Student: The target is a nucleotide modification associated domain-containing protein from a prokaryotic dsDNA virus.

Target sequence: MKHDHMIELMSDIMTEIMDTHRKGQKEYAMDEDNVFANFERIAEQTGFDKKMILWIYFMKHVDGIASYLRGHQSQREDVRGRLTDAMVYLSILWGMIDSEDMKYPNKSKYYYNRLKGETSNGIRETR

Starting minibinder, 64 residues: MDFFFFFSYSFLKNYVRKIFRPQAQSDEQIKKALKIFIDFYKSEGYEDSDFFKALEEFYKELLQ

Predicted structure:
């Protein structure tokens, strides 16, 4: 596969991630304004950190991807569905880290340097 | 050793313990969390998952 073809594929994957997240937000989050609501509720019930809760939920898709790579074909869906779900969880995890860095900006030079370079308090990609 | 040994059932049994033990205040906290995760996996139809089976085995051990 050529590099330009992979770049185009990544655009399609990002669209799939966004669409999958929107559907999951309606299905699993009780508060549509709070992306972390489900994980925070379980964190409160269990006393474990919400990132750990997310990791446990993420592991069901990792296990499915690993099973596919070992040659198992008894999966209920195409492996790209598993890959998309895994990337949605990782995107939410990125959001959790950024949300925590906003509370303690001196803990992350990456996030702090982006704030210096930007006119908004939003999270922006840096290189 | 196979690259996918990380996800062997033997690995997953040990991995589950390593996730919970360092963060837990008690075995009761772990049991409560495992019940929630087991029920979630069941509700999603993931009972054939090796990770689910490892969670369930750890839960059963803590009930004894």

How does the binder sit?

Tutor: The structures are computer models, so every effect on binding is a prediction, not a measurement. Ile19 and Phe20 in the binder's first helix, with Ala33 and Phe37 in its second, cover a hydrophobic target patch including Phe48, Met52 and Ile56. Binder Phe40, Tyr41 and Tyr46 surround target Lys60, while binder Ser49 and the backbone opening the third helix hydrogen-bond to target Asp63.

Student: What does D2G/F20V/F40H do?

Tutor: It is predicted to boost binding and becomes the working design. Val20 keeps target Phe48 but gives up Met52 and Ile56. His40 still rests against target Tyr57 and hydrogen-bonds to Lys60, which phenylalanine's side chain cannot do. Position 2 has no lasting contact either way. The pose shifts, and no substitution can take sole credit.

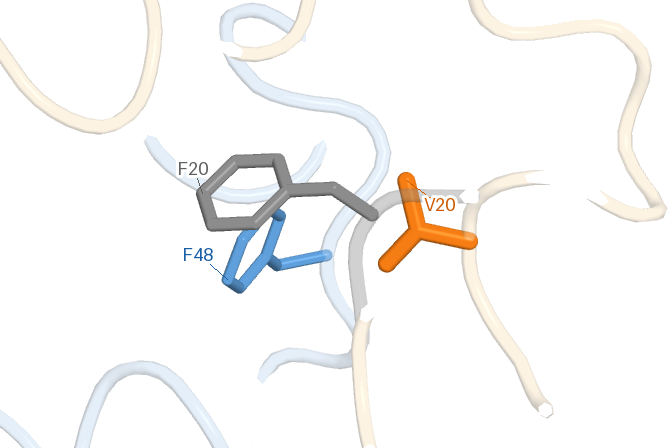
F20V beside target Phe48, with the old binder overlaid on the new pose, the old side chain gray, the new orange and the target blue. Throughout, dashed lines are the polar contacts of just the one model drawn; the text follows the consensus of the predictions, so the two can differ.

Student: And F4M/H40V/Y41I?

Tutor: Predicted affinity falls sharply, and no reliable pose emerges. In the working design, Phe4 touches target Ala66, His40 bonds to target Lys60, and Tyr41 bonds to the target backbone at Ile56 and Lys60. Valine and isoleucine side chains cannot hydrogen-bond, a possible cause.

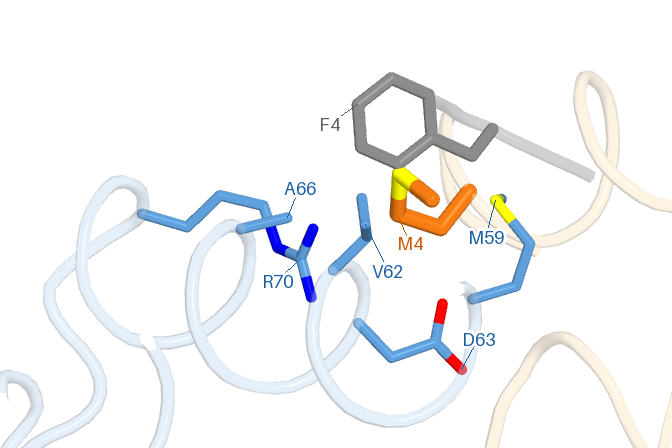
F4M near target Val62, Ala66 and Arg70.

Student: What about V20L/E44A/Y46H?

Tutor: This variant is expected to hurt considerably. Leu20 retains target Phe48 and His46 retains target Lys60, but Ala44 loses glutamate's salt bridge to that lysine. The missing charge may matter, though the pose also moves.

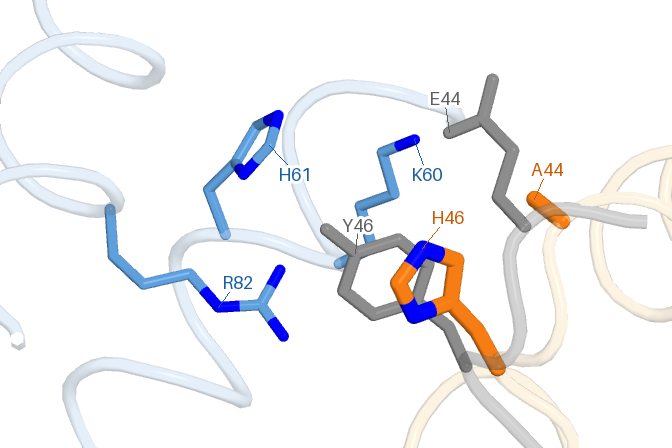
Y46H and E44A with target Lys60, His61 and Arg82.

Student: How does Y15A/A33M/F37H fare?

Tutor: It is predicted to be very damaging, leaving the binder's placement uncertain. All three original residues touch target Phe48. Removing Tyr15's ring, enlarging Ala33 and making Phe37 more polar could each disturb that hydrophobic fit.

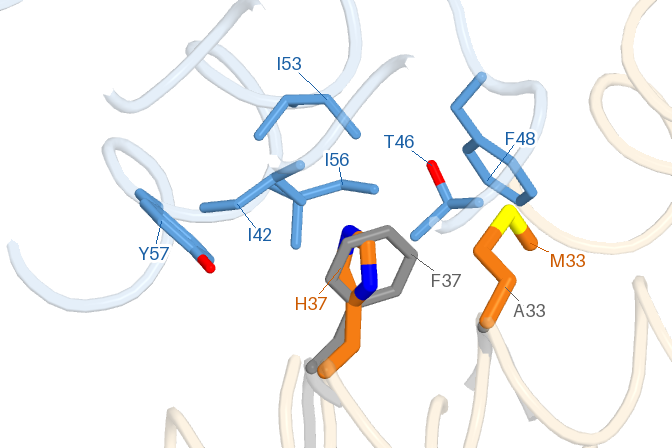
F37H and A33M overlaid on the earlier pose, near target Thr46, Phe48, Ile53 and Ile56.

Student: And V20L/A33N/I36W?

Tutor: It is predicted to diminish binding greatly, with no dependable pose. Val20 and Ala33 ordinarily meet target Phe48, and Ile36 grazes the target around Thr46. Polar asparagine and bulky tryptophan may fit poorly along this face of the second helix.

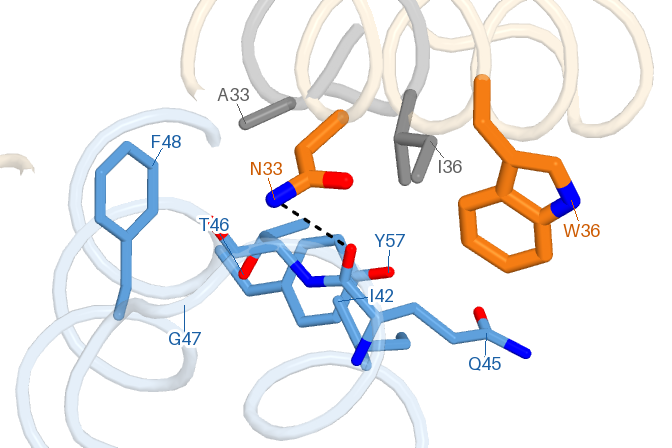
A33N and I36W near target Ile42, Thr46 and Phe48.

Student: What happens with S8G/Y15W/E44A?

Tutor: Predicted affinity falls steeply, and the complex cannot be modeled with confidence. Ser8 only brushes target Met59, but glycine could loosen the first helix. Tyr15's bond to the backbone of target Asp49 is also at risk, and alanine cannot supply Glu44's salt bridge.

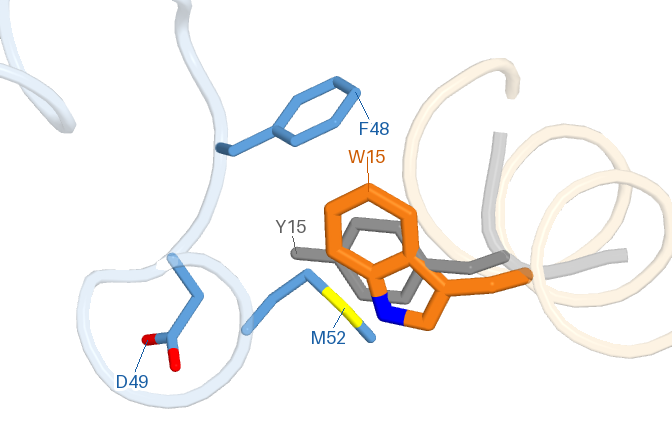
Y15W with target Phe48, Asp49 and Met52.

Student: How about V20M/S49R?

Tutor: The pair is expected to hurt badly. Met20 still meets target Phe48 in a shifted pose. In the loop, Arg49 loses serine's hydrogen bond to target Asp63 and approaches target Arg82, suggesting repulsion between positive charges.

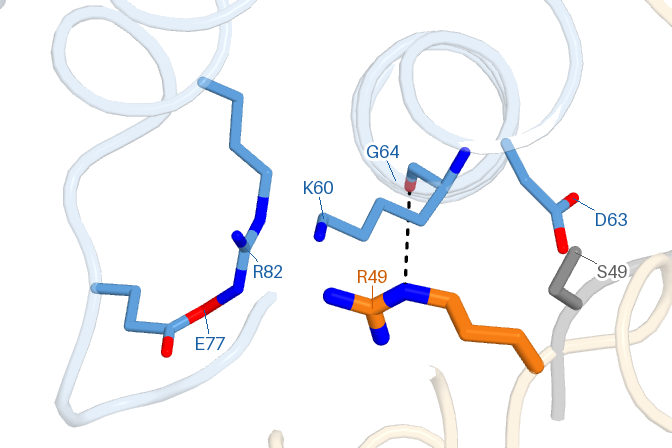
S49R near target Lys60, Asp63 and Arg82.

Student: And Y15W/V16W?

Tutor: That is predicted to be highly damaging. Position 15 leaves target Phe48, Asp49 and Met52 for Trp55, while position 16 goes from grazing target Phe48 to grazing Ile56. The adjacent large rings may force the first helix to sit differently.

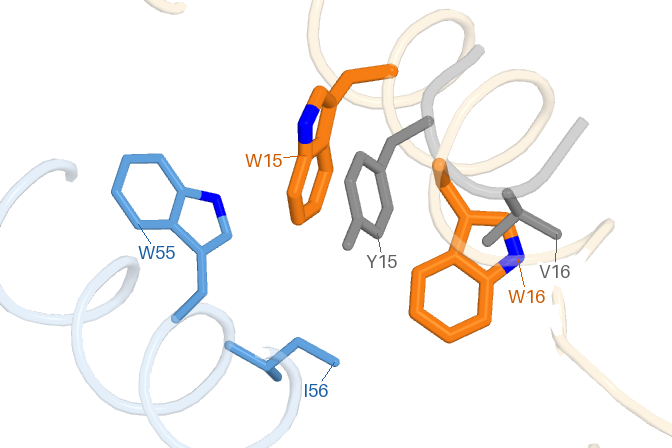
Y15W and V16W near target Trp55 and Ile56, with the old binder overlaid on the new pose.

Student: What does V16S/A33L/Y46W do?

Tutor: Predicted affinity falls a long way. Ser16 loses a faint contact with target Phe48, Leu33 adds target Ile56, and Trp46 stays on target Lys60. The binder shifts, perhaps to accommodate the bulk, so an added contact need not mean a better fit.

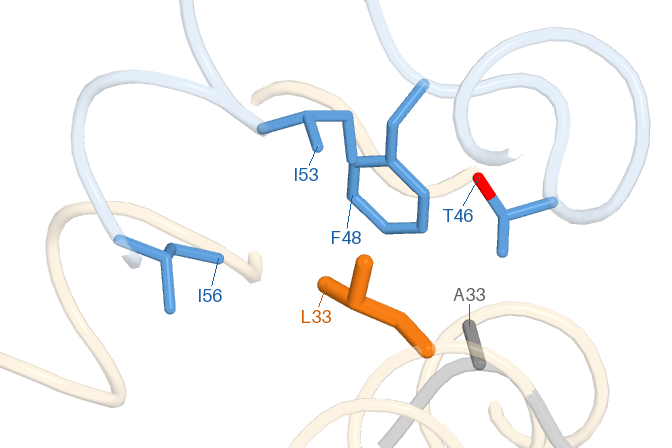
A33L among target Thr46, Phe48, Ile53 and Ile56.

Student: And S8Y/Y46N/S49K?

Tutor: It is predicted to diminish binding severely. Tyr8 gains a hydrogen bond to target Asp63, while Lys49 touches that aspartate without serine's bond. Asn46 still meets target Lys60 but lacks a ring. The loop's losses may outweigh the gain.

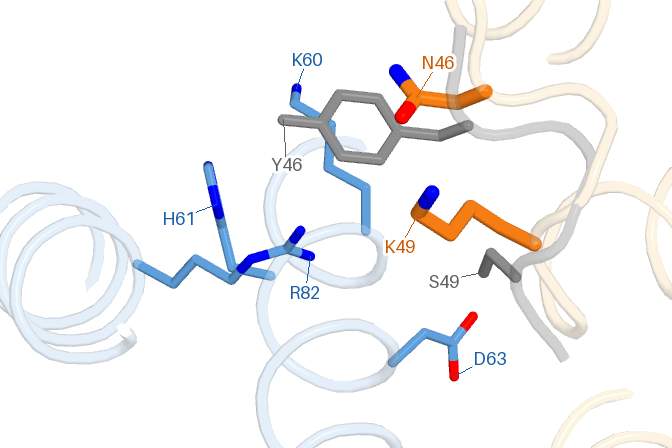
S49K and Y46N with target Lys60, Asp63 and Arg82.

Student: What about V20F/I30A/Y46F?

Tutor: It is predicted to be tolerated, without displacing the working design. In a shifted pose, Phe20 meets target Phe48 as valine does, and position 30 remains without a stable partner. Phe46 keeps target Lys60 and adds His61 and Arg82.

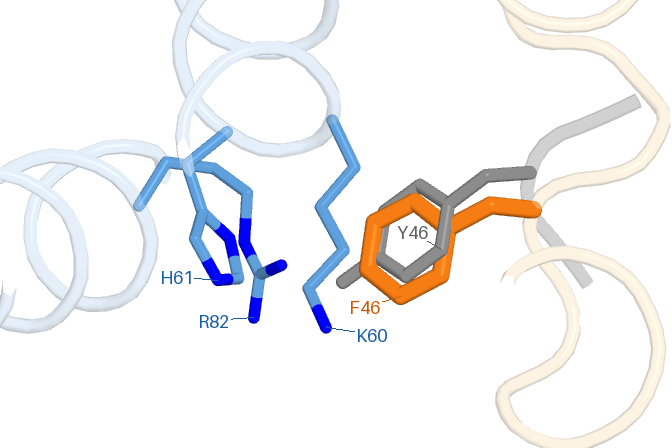
Y46F with target Lys60, His61 and Arg82.

Student: How does F4L/F58Y fare?

Tutor: Predicted affinity rises, making this the working design. Leu4 loses the contact with target Ala66, and position 58, in the third helix, has no lasting contact before or after. The binder resettles: Phe11 leaves target Met52 and Trp55, Tyr15 bonds to Trp55, and Ile19 covers target Met52 and Ile56. The benefit may therefore be indirect.

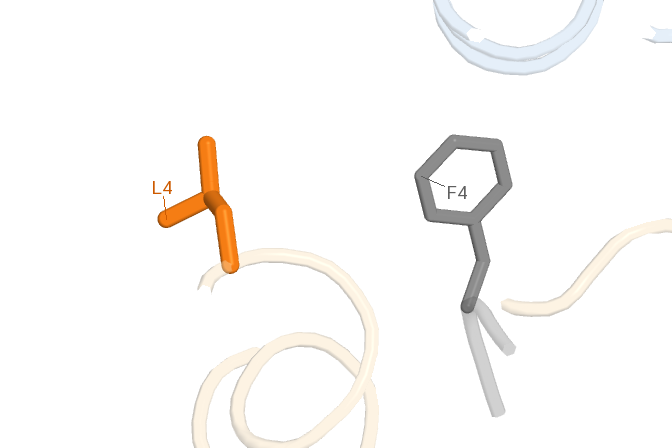
F4L with the old binder overlaid on the new pose and no target residue close enough to draw.

Student: From there, what does I19Y/V20L/F37Y do?

Tutor: It is expected to hurt greatly, and no trustworthy pose results. Ile19, Val20 and Phe37 cover the hydrophobic patch, with Phe37 against target Phe48, Ile53, Ile56 and Tyr57. Burying hydroxyl groups there could be costly.

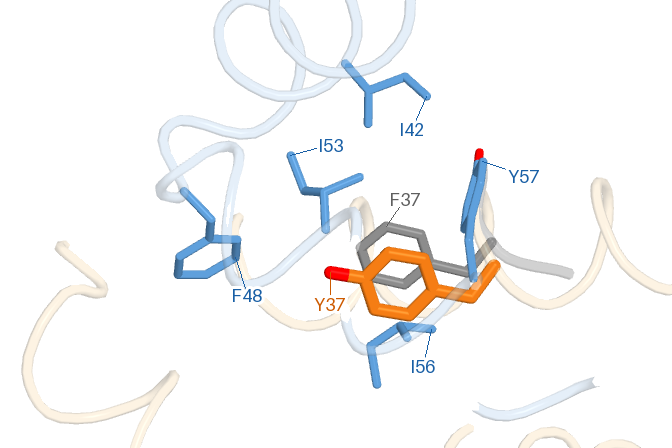
F37Y among target Phe48, Ile53, Ile56 and Tyr57.

Student: And I19M/I36L?

Tutor: This is predicted to diminish binding. Met19 keeps target Met52 and Ile56 and adds Trp55, while Leu36 loses a glancing contact with target Tyr57. These contacts do not clearly explain the decline.

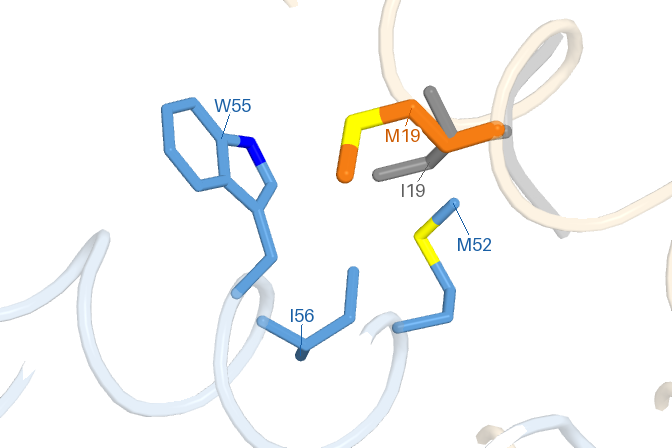
I19M with target Met52, Trp55 and Ile56.

Student: What happens with I30A/Y46F?

Tutor: Predicted affinity falls. Phe46 trades target Arg76 for His61 and, lacking a hydroxyl, loses the hydrogen bond to Arg82. Position 30 still has no stable target partner, but binder Ile19 comes away from target Met52 and Ile56, which may contribute.

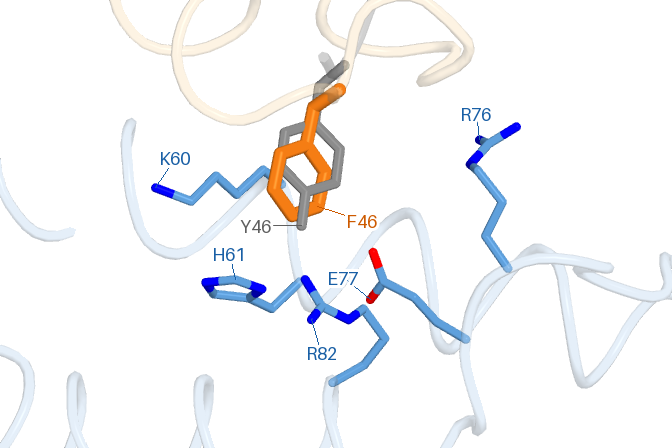
Y46F near target Lys60, His61, Arg76 and Arg82.

Student: And A33S/Y46F?

Tutor: Predicted affinity is essentially unchanged, and the working design stays. Small Ser33 meets target Thr46 and Phe48 as alanine does. Phe46 again loses the bond to target Arg82, suggesting that this bond is dispensable here.

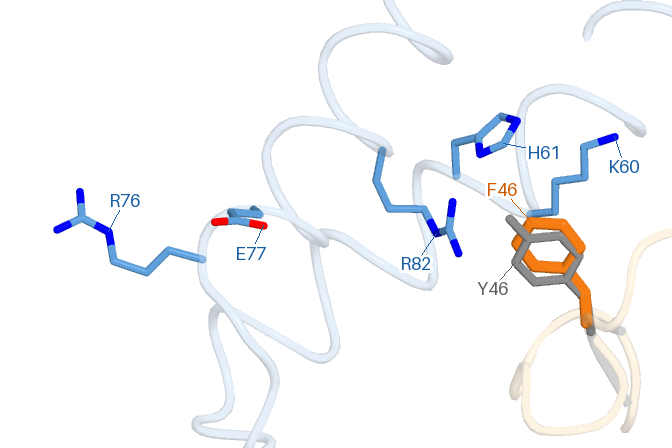
Y46F beside target Lys60, His61, Arg76 and Arg82.

Student: What about F5L/F11D/Q25K?

Tutor: These substitutions are predicted to be tolerated, but are not carried forward. Leu5 loses phenylalanine's contact with target Arg70. Positions 11 and 25 have no lasting target contact either way, which may be why they accept charges.

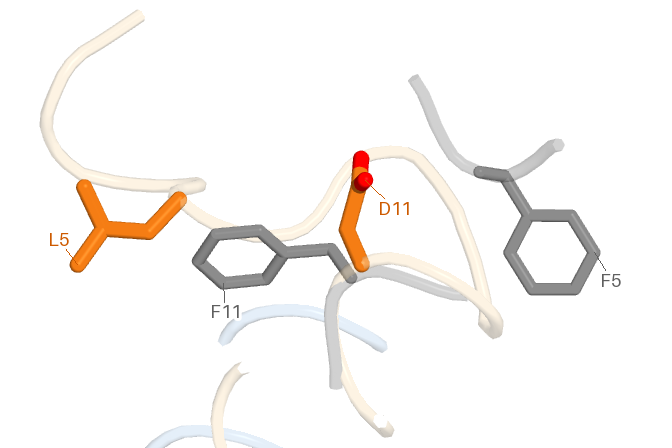
F5L and F11D with the old binder overlaid on the new pose and no target residue close enough to draw.

Student: Which design is best overall?

Tutor: The one carrying D2G/F4L/F20V/F40H/F58Y, with a confidently modeled interface and predicted binding far better than at the start.

Its sequence: MGFLFFFSYSFLKNYVRKIVRPQAQSDEQIKKALKIFIDHYKSEGYEDSDFFKALEEYYKELLQ

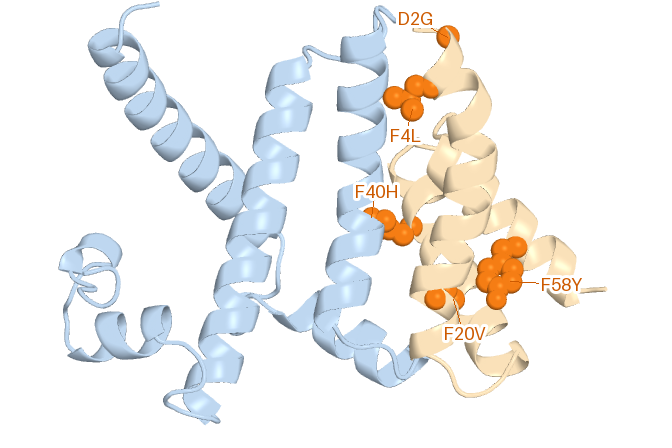
The final complex, with the target pale blue, the binder pale orange and side chains that differ from the start as orange spheres.

Student: What does this target want from a binder?

Tutor: The predictions favor hydrophobic cover for target Phe48, Met52, Ile53 and Ile56, supplied by binder Ile19, Val20, Phe37 and a small residue at 33, with Tyr15 hydrogen-bonding to target Trp55. Around target Lys60, they favor hydrogen bonds from binder His40 and Tyr41, a negative charge at 44, and tyrosine at 46, where phenylalanine is sometimes tolerated. Target Asp63 pairs with the binder's small, polar Ser49 and the backbone of Phe51.

They disfavor positive charge at binder position 49, bulk at 33, polar rings at 37, and replacing Tyr15 or Glu44. Because the substitutions come in groups, each of these preferences remains an inference.